Q: The target is Hpt domain-containing protein, from Desulfobacterales. Every binding effect we discuss is a computer prediction, as are the structures; none of it has been measured in a laboratory. Residues are numbered straight along each chain.

Target sequence: MPMNLSNMAEKLGLDVKECEEILNLFIDTTVSDLDTLGRGIQDEDASLVVQSSHSIKGASANLGFQEISSAARGIEMKARQGILAGAREAADVIRHQLESLKEVRNP

Starting binder, a nanobody: DVQLVESGGGLVQPGGSLRLSCAASESISNFLFMAWYRQGPGEQRELVAVIFMDGTSAYADSVKGRFTISRDNAKNMVYLLMSNLRPEDTAVYYCNRSTGYPWGQGTQVTVSS

Predicted starting complex, target first:
């Protein structure tokens, strides 16, 4: 769903500049977490995948990004069972959603 | 209104560490987030770290991997653990819940050899 900064700020109870700053912080952190998650997949390190996906899930849920949060939760749940199959595809979904959020910054 | 008192700043050498504290005058447990901002000489305040109600945190690229934000709701405290400090981290550091709330005096961090 395309969203502008004003709509996001209203939902969170923030002014628009504040919302932009938090969105930038979220994007930066999530890109870093996705890189860590990718390394975890490559190294077959389920613990690293759990940690990185848990962080994405929490931050995205707090900001109301339900599609990102749901994808991250799915990765986390499987990784806690030692299952990394499908994690790269789900991480790609999260990356795609992040590109949409970057467009929110650039009206 | 919440009143916020920052402390823990000082002069450190590059590579050093500091732990900043933010004491709030009332409960912070119901705030969506608490945050640390910093303002270098002649610069606008920038957001460097945020911690949400559930303890989830997010960081600006410039500090990620070096700074850790944490909170203690029972003590109404927010902390910023800064490690591997660089001269670029020199600034007055402020905590706040929202830019619309009154700012404290901040705490000066100076990173110099």

The first candidate carries two CDR2 swaps, V50P + F52I. Is it an upgrade over the parent, here the starting design, for binding?

A: No, it's predicted to be a large downgrade, so the parent stays. In the parent, the binder's V50 packs against the target's L25, and F52 covers the target's N62 and L63. With both swaps, the model settles on no reliable arrangement. One possible reason is that isoleucine, smaller than phenylalanine and without its ring, covers N62 and L63 less well, but the proline came along too and the two can't be separated.

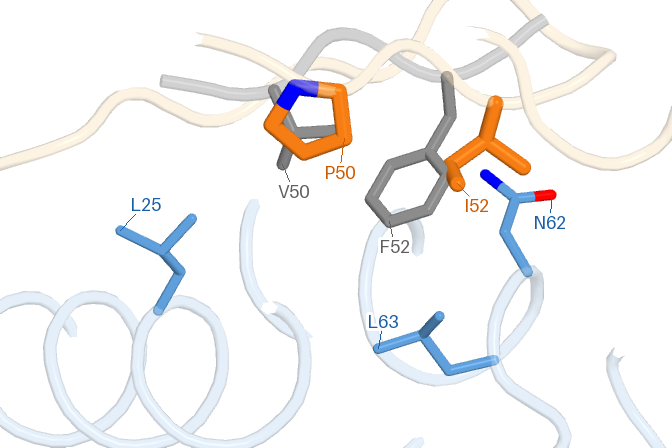
V50P + F52I beside target residues L25, N62 and L63, with the old side chains gray, the new ones orange and the target blue. Here and below, any dashes link polar atoms that lie close in one sampled model; the description keeps to bonds found in a majority of the models.

Q: Next is S57Y, also in CDR2. Does this candidate bind the target more tightly than the parent does?

A: No, less tightly, by prediction, and the parent stays. S57 only grazes the target's T29, so there was little contact to lose. The tyrosine's position can't be modelled reliably. Perhaps so large a side chain is hard to fit there, though no contact shows it.

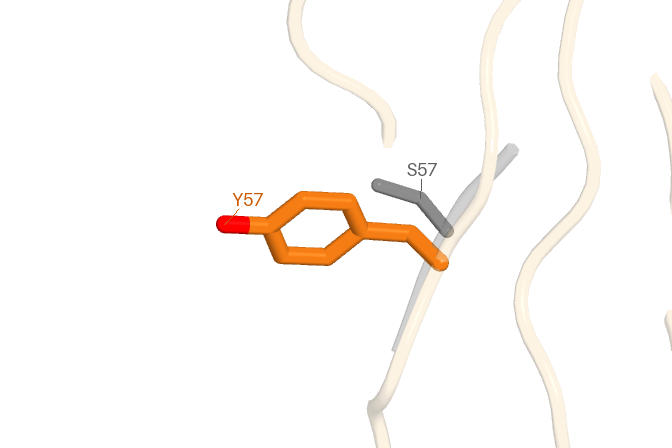
S57Y, with no target residue close enough to be drawn.

Q: If we make A58I + G100S, one swap in CDR2 and one in CDR3, do we lose affinity?

A: No, we gain it, and the predicted gain is large. This candidate becomes the parent. A58 touches the target's L25 and T29; I58 keeps both and adds F26. Nearby, the binder's A60 now packs on L25, and the backbone of D61 hydrogen-bonds to D28. Isoleucine's larger greasy surface probably suits L25 and F26. Residue 100 has no steady target contact before or after, so its share is unknown.

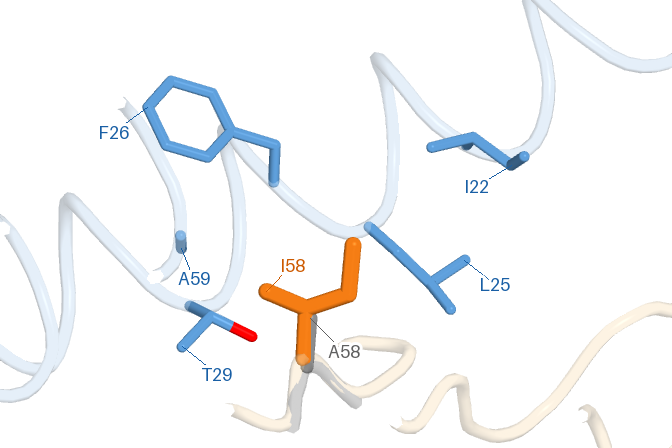
A58I beside target residues I22, L25, F26, T29 and A59.

Q: Tell me whether T56A, in CDR2, gains or loses affinity for the target.

A: It gains affinity, according to the model, and becomes the parent. T56 packs against the target's G58 and A59, while A56 touches only G58. The contacts shrink as the prediction improves, so they don't explain this result.

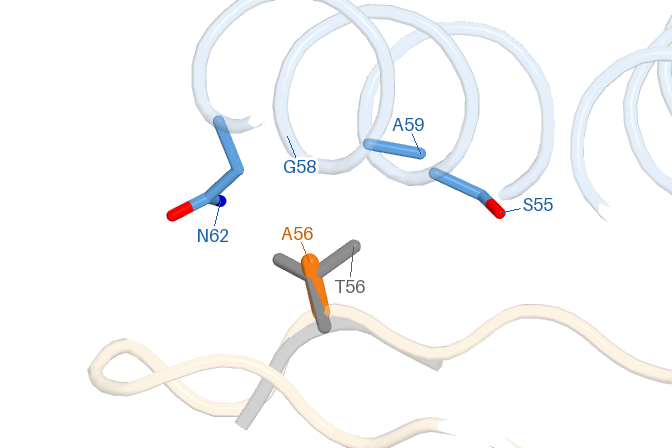
T56A beside target residues S55, G58, A59 and N62.

Q: The next candidate has three swaps: F33Y in CDR1, with F52Y + D54N in CDR2. Does the binder attach to the target better than before?

A: No, it's expected to attach far less well, and the parent stays. F33 had packed on the target's L14 and I22, F52 on N62 and L63, and D54 had hydrogen-bonded to N62. None of these can be placed dependably in the candidate. The hydroxyls that tyrosine adds may be unwelcome beside greasy L14, I22 and L63, but D54N also removes a charge, and the trial can't divide the blame.

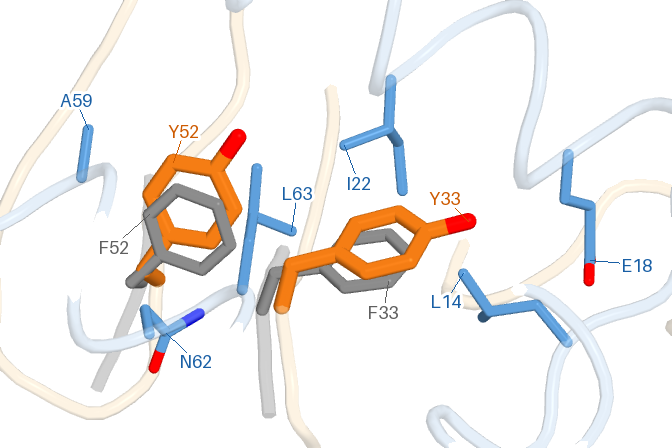
F33Y and F52Y beside target residues L14, E18, I22, A59, N62 and L63.

Q: Is F33T + F52W an upgrade over the parent?

A: No, it's a predicted downgrade; the parent stays. W52 does well by itself, holding the target's N62 and L63 and adding A59. T33, however, makes no steady contact where F33 had met L14 and I22. Three more contacts vanish: L32 on L12, Y37's hydrogen bond to E18, and the D61 backbone bond to D28. Together these losses probably outweigh what tryptophan adds.

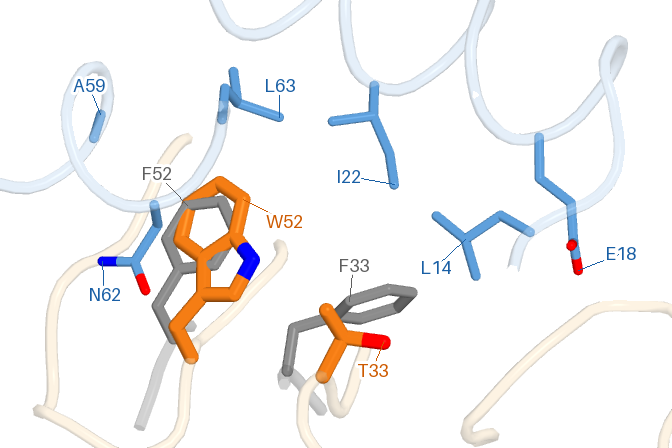
F33T and F52W beside target residues L14, E18, I22, A59, N62 and L63.

Q: Both swaps in D54Y + A56D are in CDR2. Does this candidate bind more tightly than the parent does?

A: No, less tightly, in the model's view, so the parent stays. D54's hydrogen bond to the target's N62 disappears, and Y54 finds no steady partner. D56 still packs on G58 and makes its own hydrogen bond to N62. That new bond apparently doesn't make up for the change, though which swap does the harm is unclear.

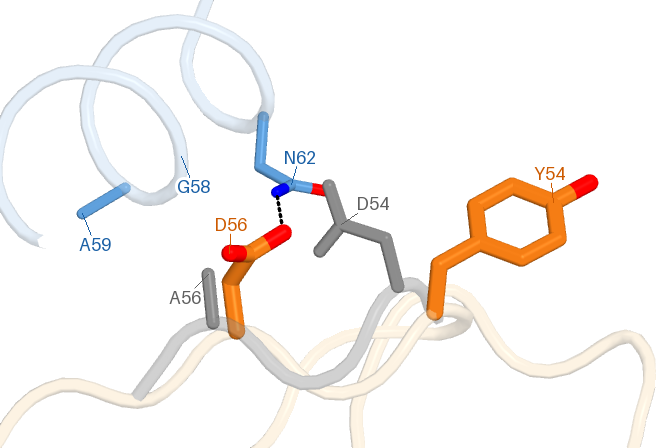
D54Y and A56D beside target residues G58, A59 and N62.

Q: If we make L32T + F33K in CDR1 and I58G in CDR2, do we lose affinity?

A: Yes, predicted affinity falls a long way, and the parent stays. L32 had packed on the target's L12, F33 on L14 and I22, and I58 on L25, F26 and T29. The candidate gives no trustworthy pose. All three swaps remove greasy surface facing a largely greasy patch, which is a likely cause, but their separate costs are unknown.

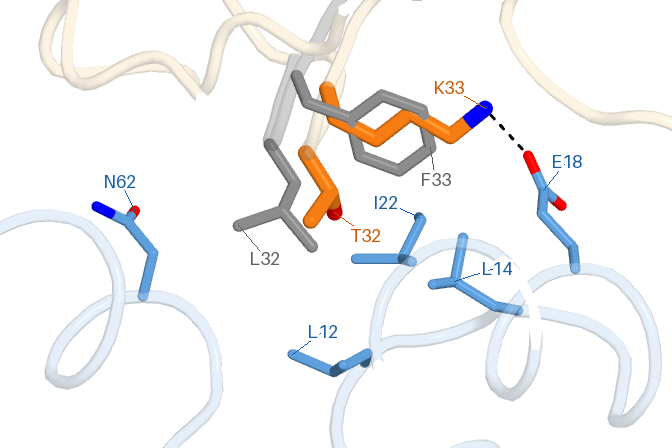
L32T and F33K beside target residues L12, L14, E18, I22 and N62.

Q: Tell me whether F33W + S98A, in CDR1 and CDR3, gains or loses affinity.

A: It loses affinity, by prediction; the parent stays. W33 still packs on the target's L14 and I22, as F33 did. S98 had hydrogen-bonded to E18, whereas A98, with no polar group in its side chain, merely brushes L14 and E18. L32 also lets go of L12, and Y37 loses its bond to E18. Those losses may explain the drop, but neither swap can be singled out.

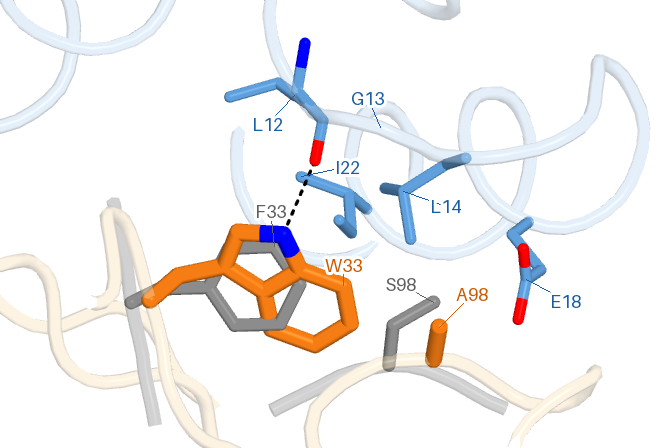
F33W and S98A beside target residues L12, G13, L14, E18 and I22.

Q: After L32F in CDR1, does the binder attach to the target better than before?

A: No, about as before, the model says, so the parent stays. F32 keeps the contact with the target's L12 and adds N62, while Y37's hydrogen bond to E18 is lost. One greasy side chain replaces another, and the gain and loss seem to balance.

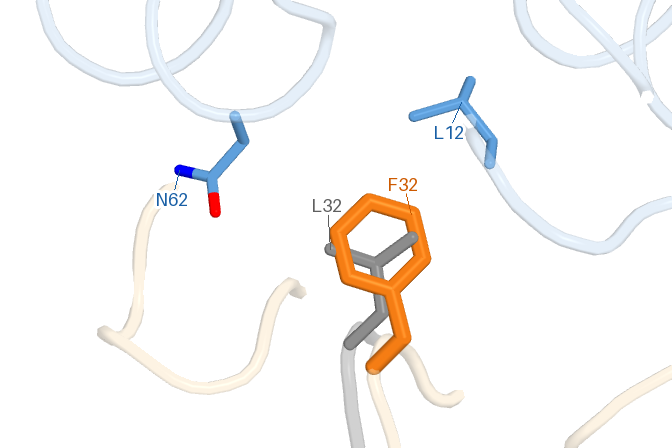
L32F beside target residues L12 and N62.

Q: Is I58S, in CDR2, an upgrade over the parent?

A: No, it's a large downgrade by prediction, and the parent stays. I58 packs on the target's L25, F26 and T29; S58 keeps only L25. V50 picks up L25, but A60 drops it, and the hydrogen bonds from Y37 to E18 and from D61's backbone to D28 go too. Since this is a single swap, the loss belongs to position 58. Serine is probably too small and polar for this greasy spot.

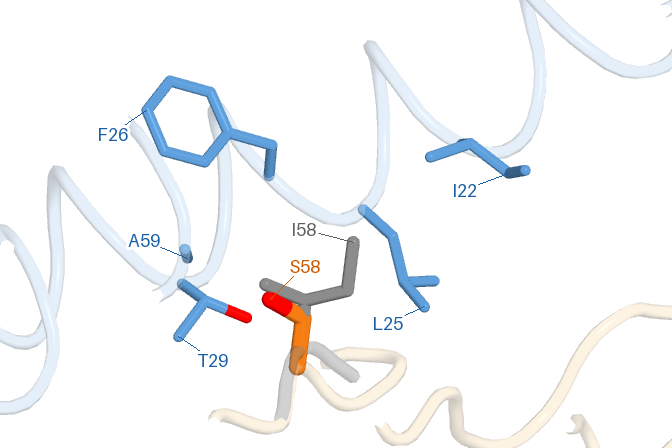
I58S beside target residues I22, L25, F26, T29 and A59.

Q: Does L32M + A56L, in CDR1 and CDR2, bind more tightly than the parent?

A: No, it's predicted to bind far less tightly, so the parent stays. M32 only skims the target's L12 and N62, where L32 had packed on L12. L56 covers both G58 and A59, more than A56 did. Yet I58 loses F26, Y59's backbone loses its bond to T29, and Y37 loses E18. The bulkier leucine may be disturbing its CDR2 neighbors, but M32 could share the blame.

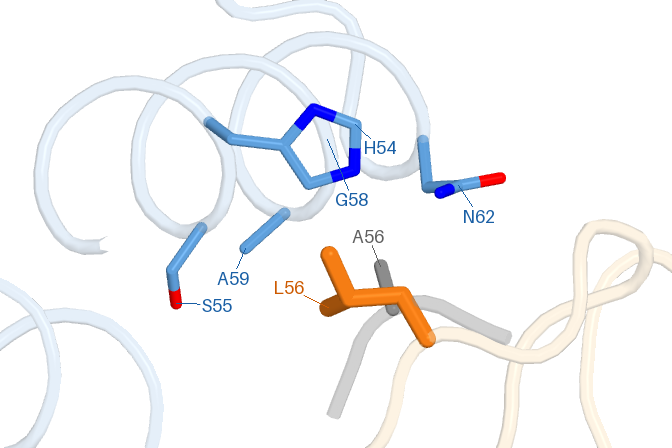
A56L beside target residues H54, S55, G58, A59 and N62.

Q: If we make F52V in CDR2, do we lose affinity?

A: Yes, and the predicted fall is large; the parent stays. F52 packs on the target's N62 and L63, and with valine the model finds no dependable pose. No other swap is involved, so position 52 itself matters. Valine is probably too small to cover what phenylalanine covered.

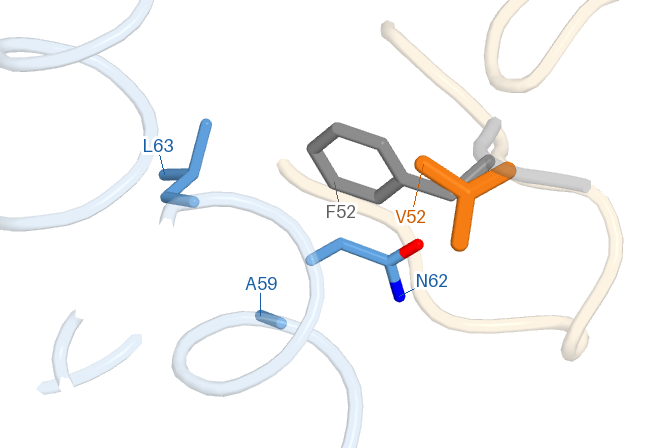
F52V, laid onto the earlier design's pose, beside target residues A59, N62 and L63.

Q: Tell me whether V50P + I58R + Y59F, all in CDR2, gains or loses affinity.

A: It loses a great deal, by prediction, and the parent stays. V50 had lightly touched the target's I22 and L25, I58 had packed on L25, F26 and T29, and Y59's backbone had bonded to T29. None of that can be placed reliably now. Arginine's charge is a poor match for L25 and F26, a plausible cause, though the other two swaps remain suspects.

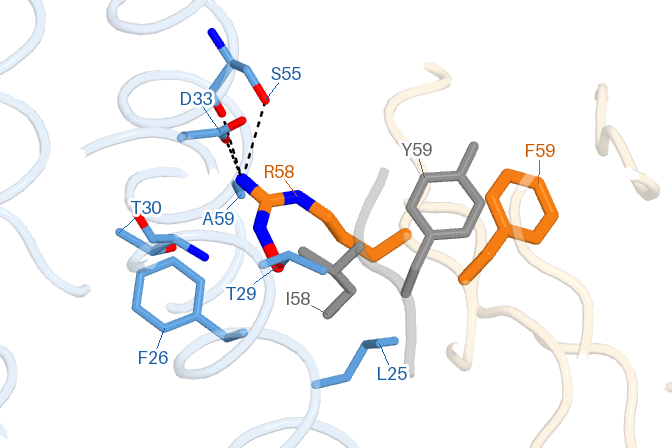
I58R and Y59F beside target residues L25, F26, T29, T30, D33, S55 and A59.

Q: The next candidate is F33L + A56S + T99R, one swap in each CDR. Does the binder attach better than before?

A: Yes, it's predicted to attach better, and it becomes the parent. L33 only lightly meets the target's L14 and I22, less than F33 did, and S56 still packs on G58. R99 keeps T99's packing on E18 and its backbone hydrogen bond there, and adds a salt bridge with E21. S98 loses its bond to E18. Positive arginine facing negative E21 is the likeliest source of the gain, but no trial isolates it.

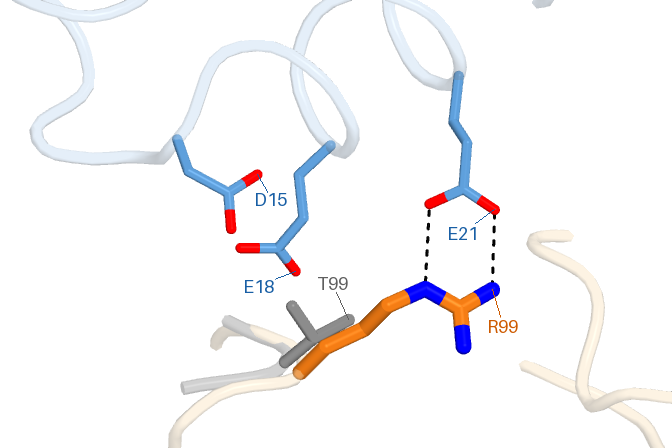
T99R beside target residues D15, E18 and E21.

Q: Is L32Q + L33T + I58R, two CDR1 swaps and one in CDR2, an upgrade over the parent?

A: No, it's a large predicted downgrade, so the parent stays. L32 had packed on the target's L12, L33 had grazed L14 and I22, and I58 had covered I22, L25, F26 and T29. No convincing pose emerges for the candidate. Polar and charged groups probably sit badly against so many greasy residues, though the three effects can't be separated.

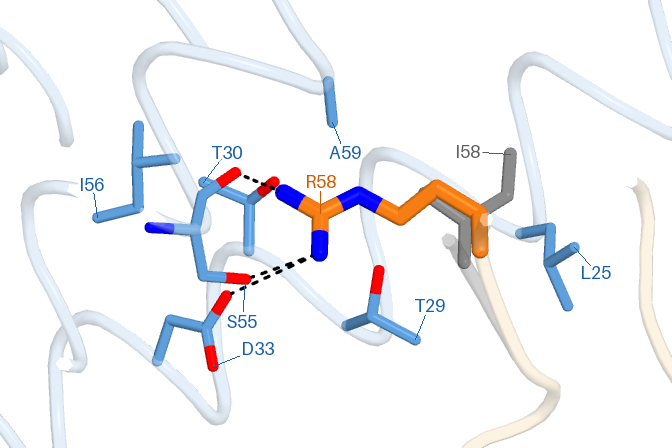
I58R beside target residues L25, T29, T30, D33, S55, I56 and A59.

Q: Does S56D, in CDR2, bind more tightly than the parent does?

A: No, less tightly, the model predicts, and the parent stays. D56 still packs on the target's G58 and even gains a hydrogen bond to N62. D54 already bonds to N62, so a second bond may add little. The contacts don't show why binding should weaken.

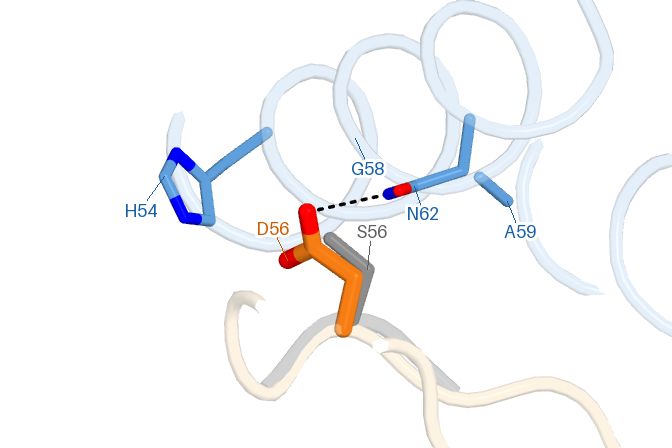
S56D beside target residues H54, G58, A59 and N62.

Q: If we make L33Q + I58V, in CDR1 and CDR2, do we lose affinity?

A: No, predicted affinity is kept, and the parent stays. Q33 brushes the target's L12 and L14 in place of L14 and I22. V58 holds L25, F26 and T29 but gives up I22. Valine is still greasy, which probably helps it stand in for isoleucine.

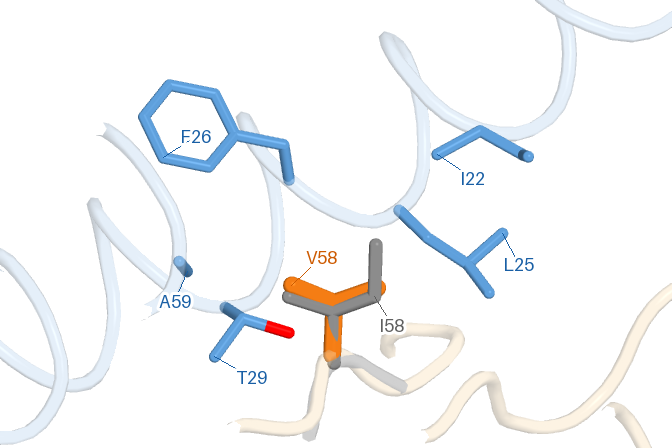
I58V beside target residues I22, L25, F26, T29 and A59.

Q: Which design is best overall?

A: The parent from the F33L + A56S + T99R trial. It differs from the start by F33L, T56S, A58I, T99R and G100S, and is predicted to bind far more tightly.

Final binder: DVQLVESGGGLVQPGGSLRLSCAASESISNFLLMAWYRQGPGEQRELVAVIFMDGSSIYADSVKGRFTISRDNAKNMVYLLMSNLRPEDTAVYYCNRSRSYPWGQGTQVTVSS

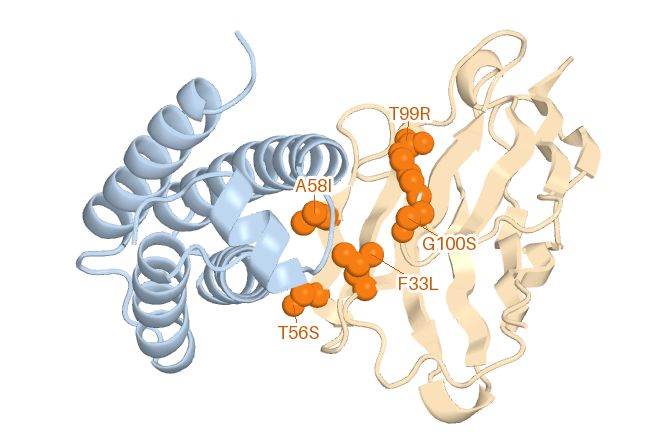
The whole final complex, with the target pale blue, the binder pale orange and the side chains that differ from the start as orange spheres.

Q: What does this target want from a binder?

A: The predictions favor a greasy CDR2 core. Position 58 wants isoleucine, with valine a likely stand-in, against I22, L25, F26 and T29. Serine fails there alone, and glycine and arginine appear only in losing combinations. Position 52 wants phenylalanine over N62 and L63. Valine fails alone; isoleucine, tyrosine and tryptophan lose only alongside other swaps.

Position 56, beside G58, favors small alanine or serine. Aspartate is worse despite its extra hydrogen bond, and leucine is doubtful. D54 is worth keeping for its bond to N62, though its replacements were never tested alone. S57Y is best avoided, and proline at 50 is suspect.

In CDR1, position 32 takes leucine or phenylalanine against L12. Position 33 looks more tolerant, since leucine appears in the best design and glutamine in an equal one.

At the acidic edge, a positive side chain looks useful: R99 pairs with E21, and the binder's unchanged K64 pairs with D33. R99's benefit remains an inference, because it arrived with two other swaps.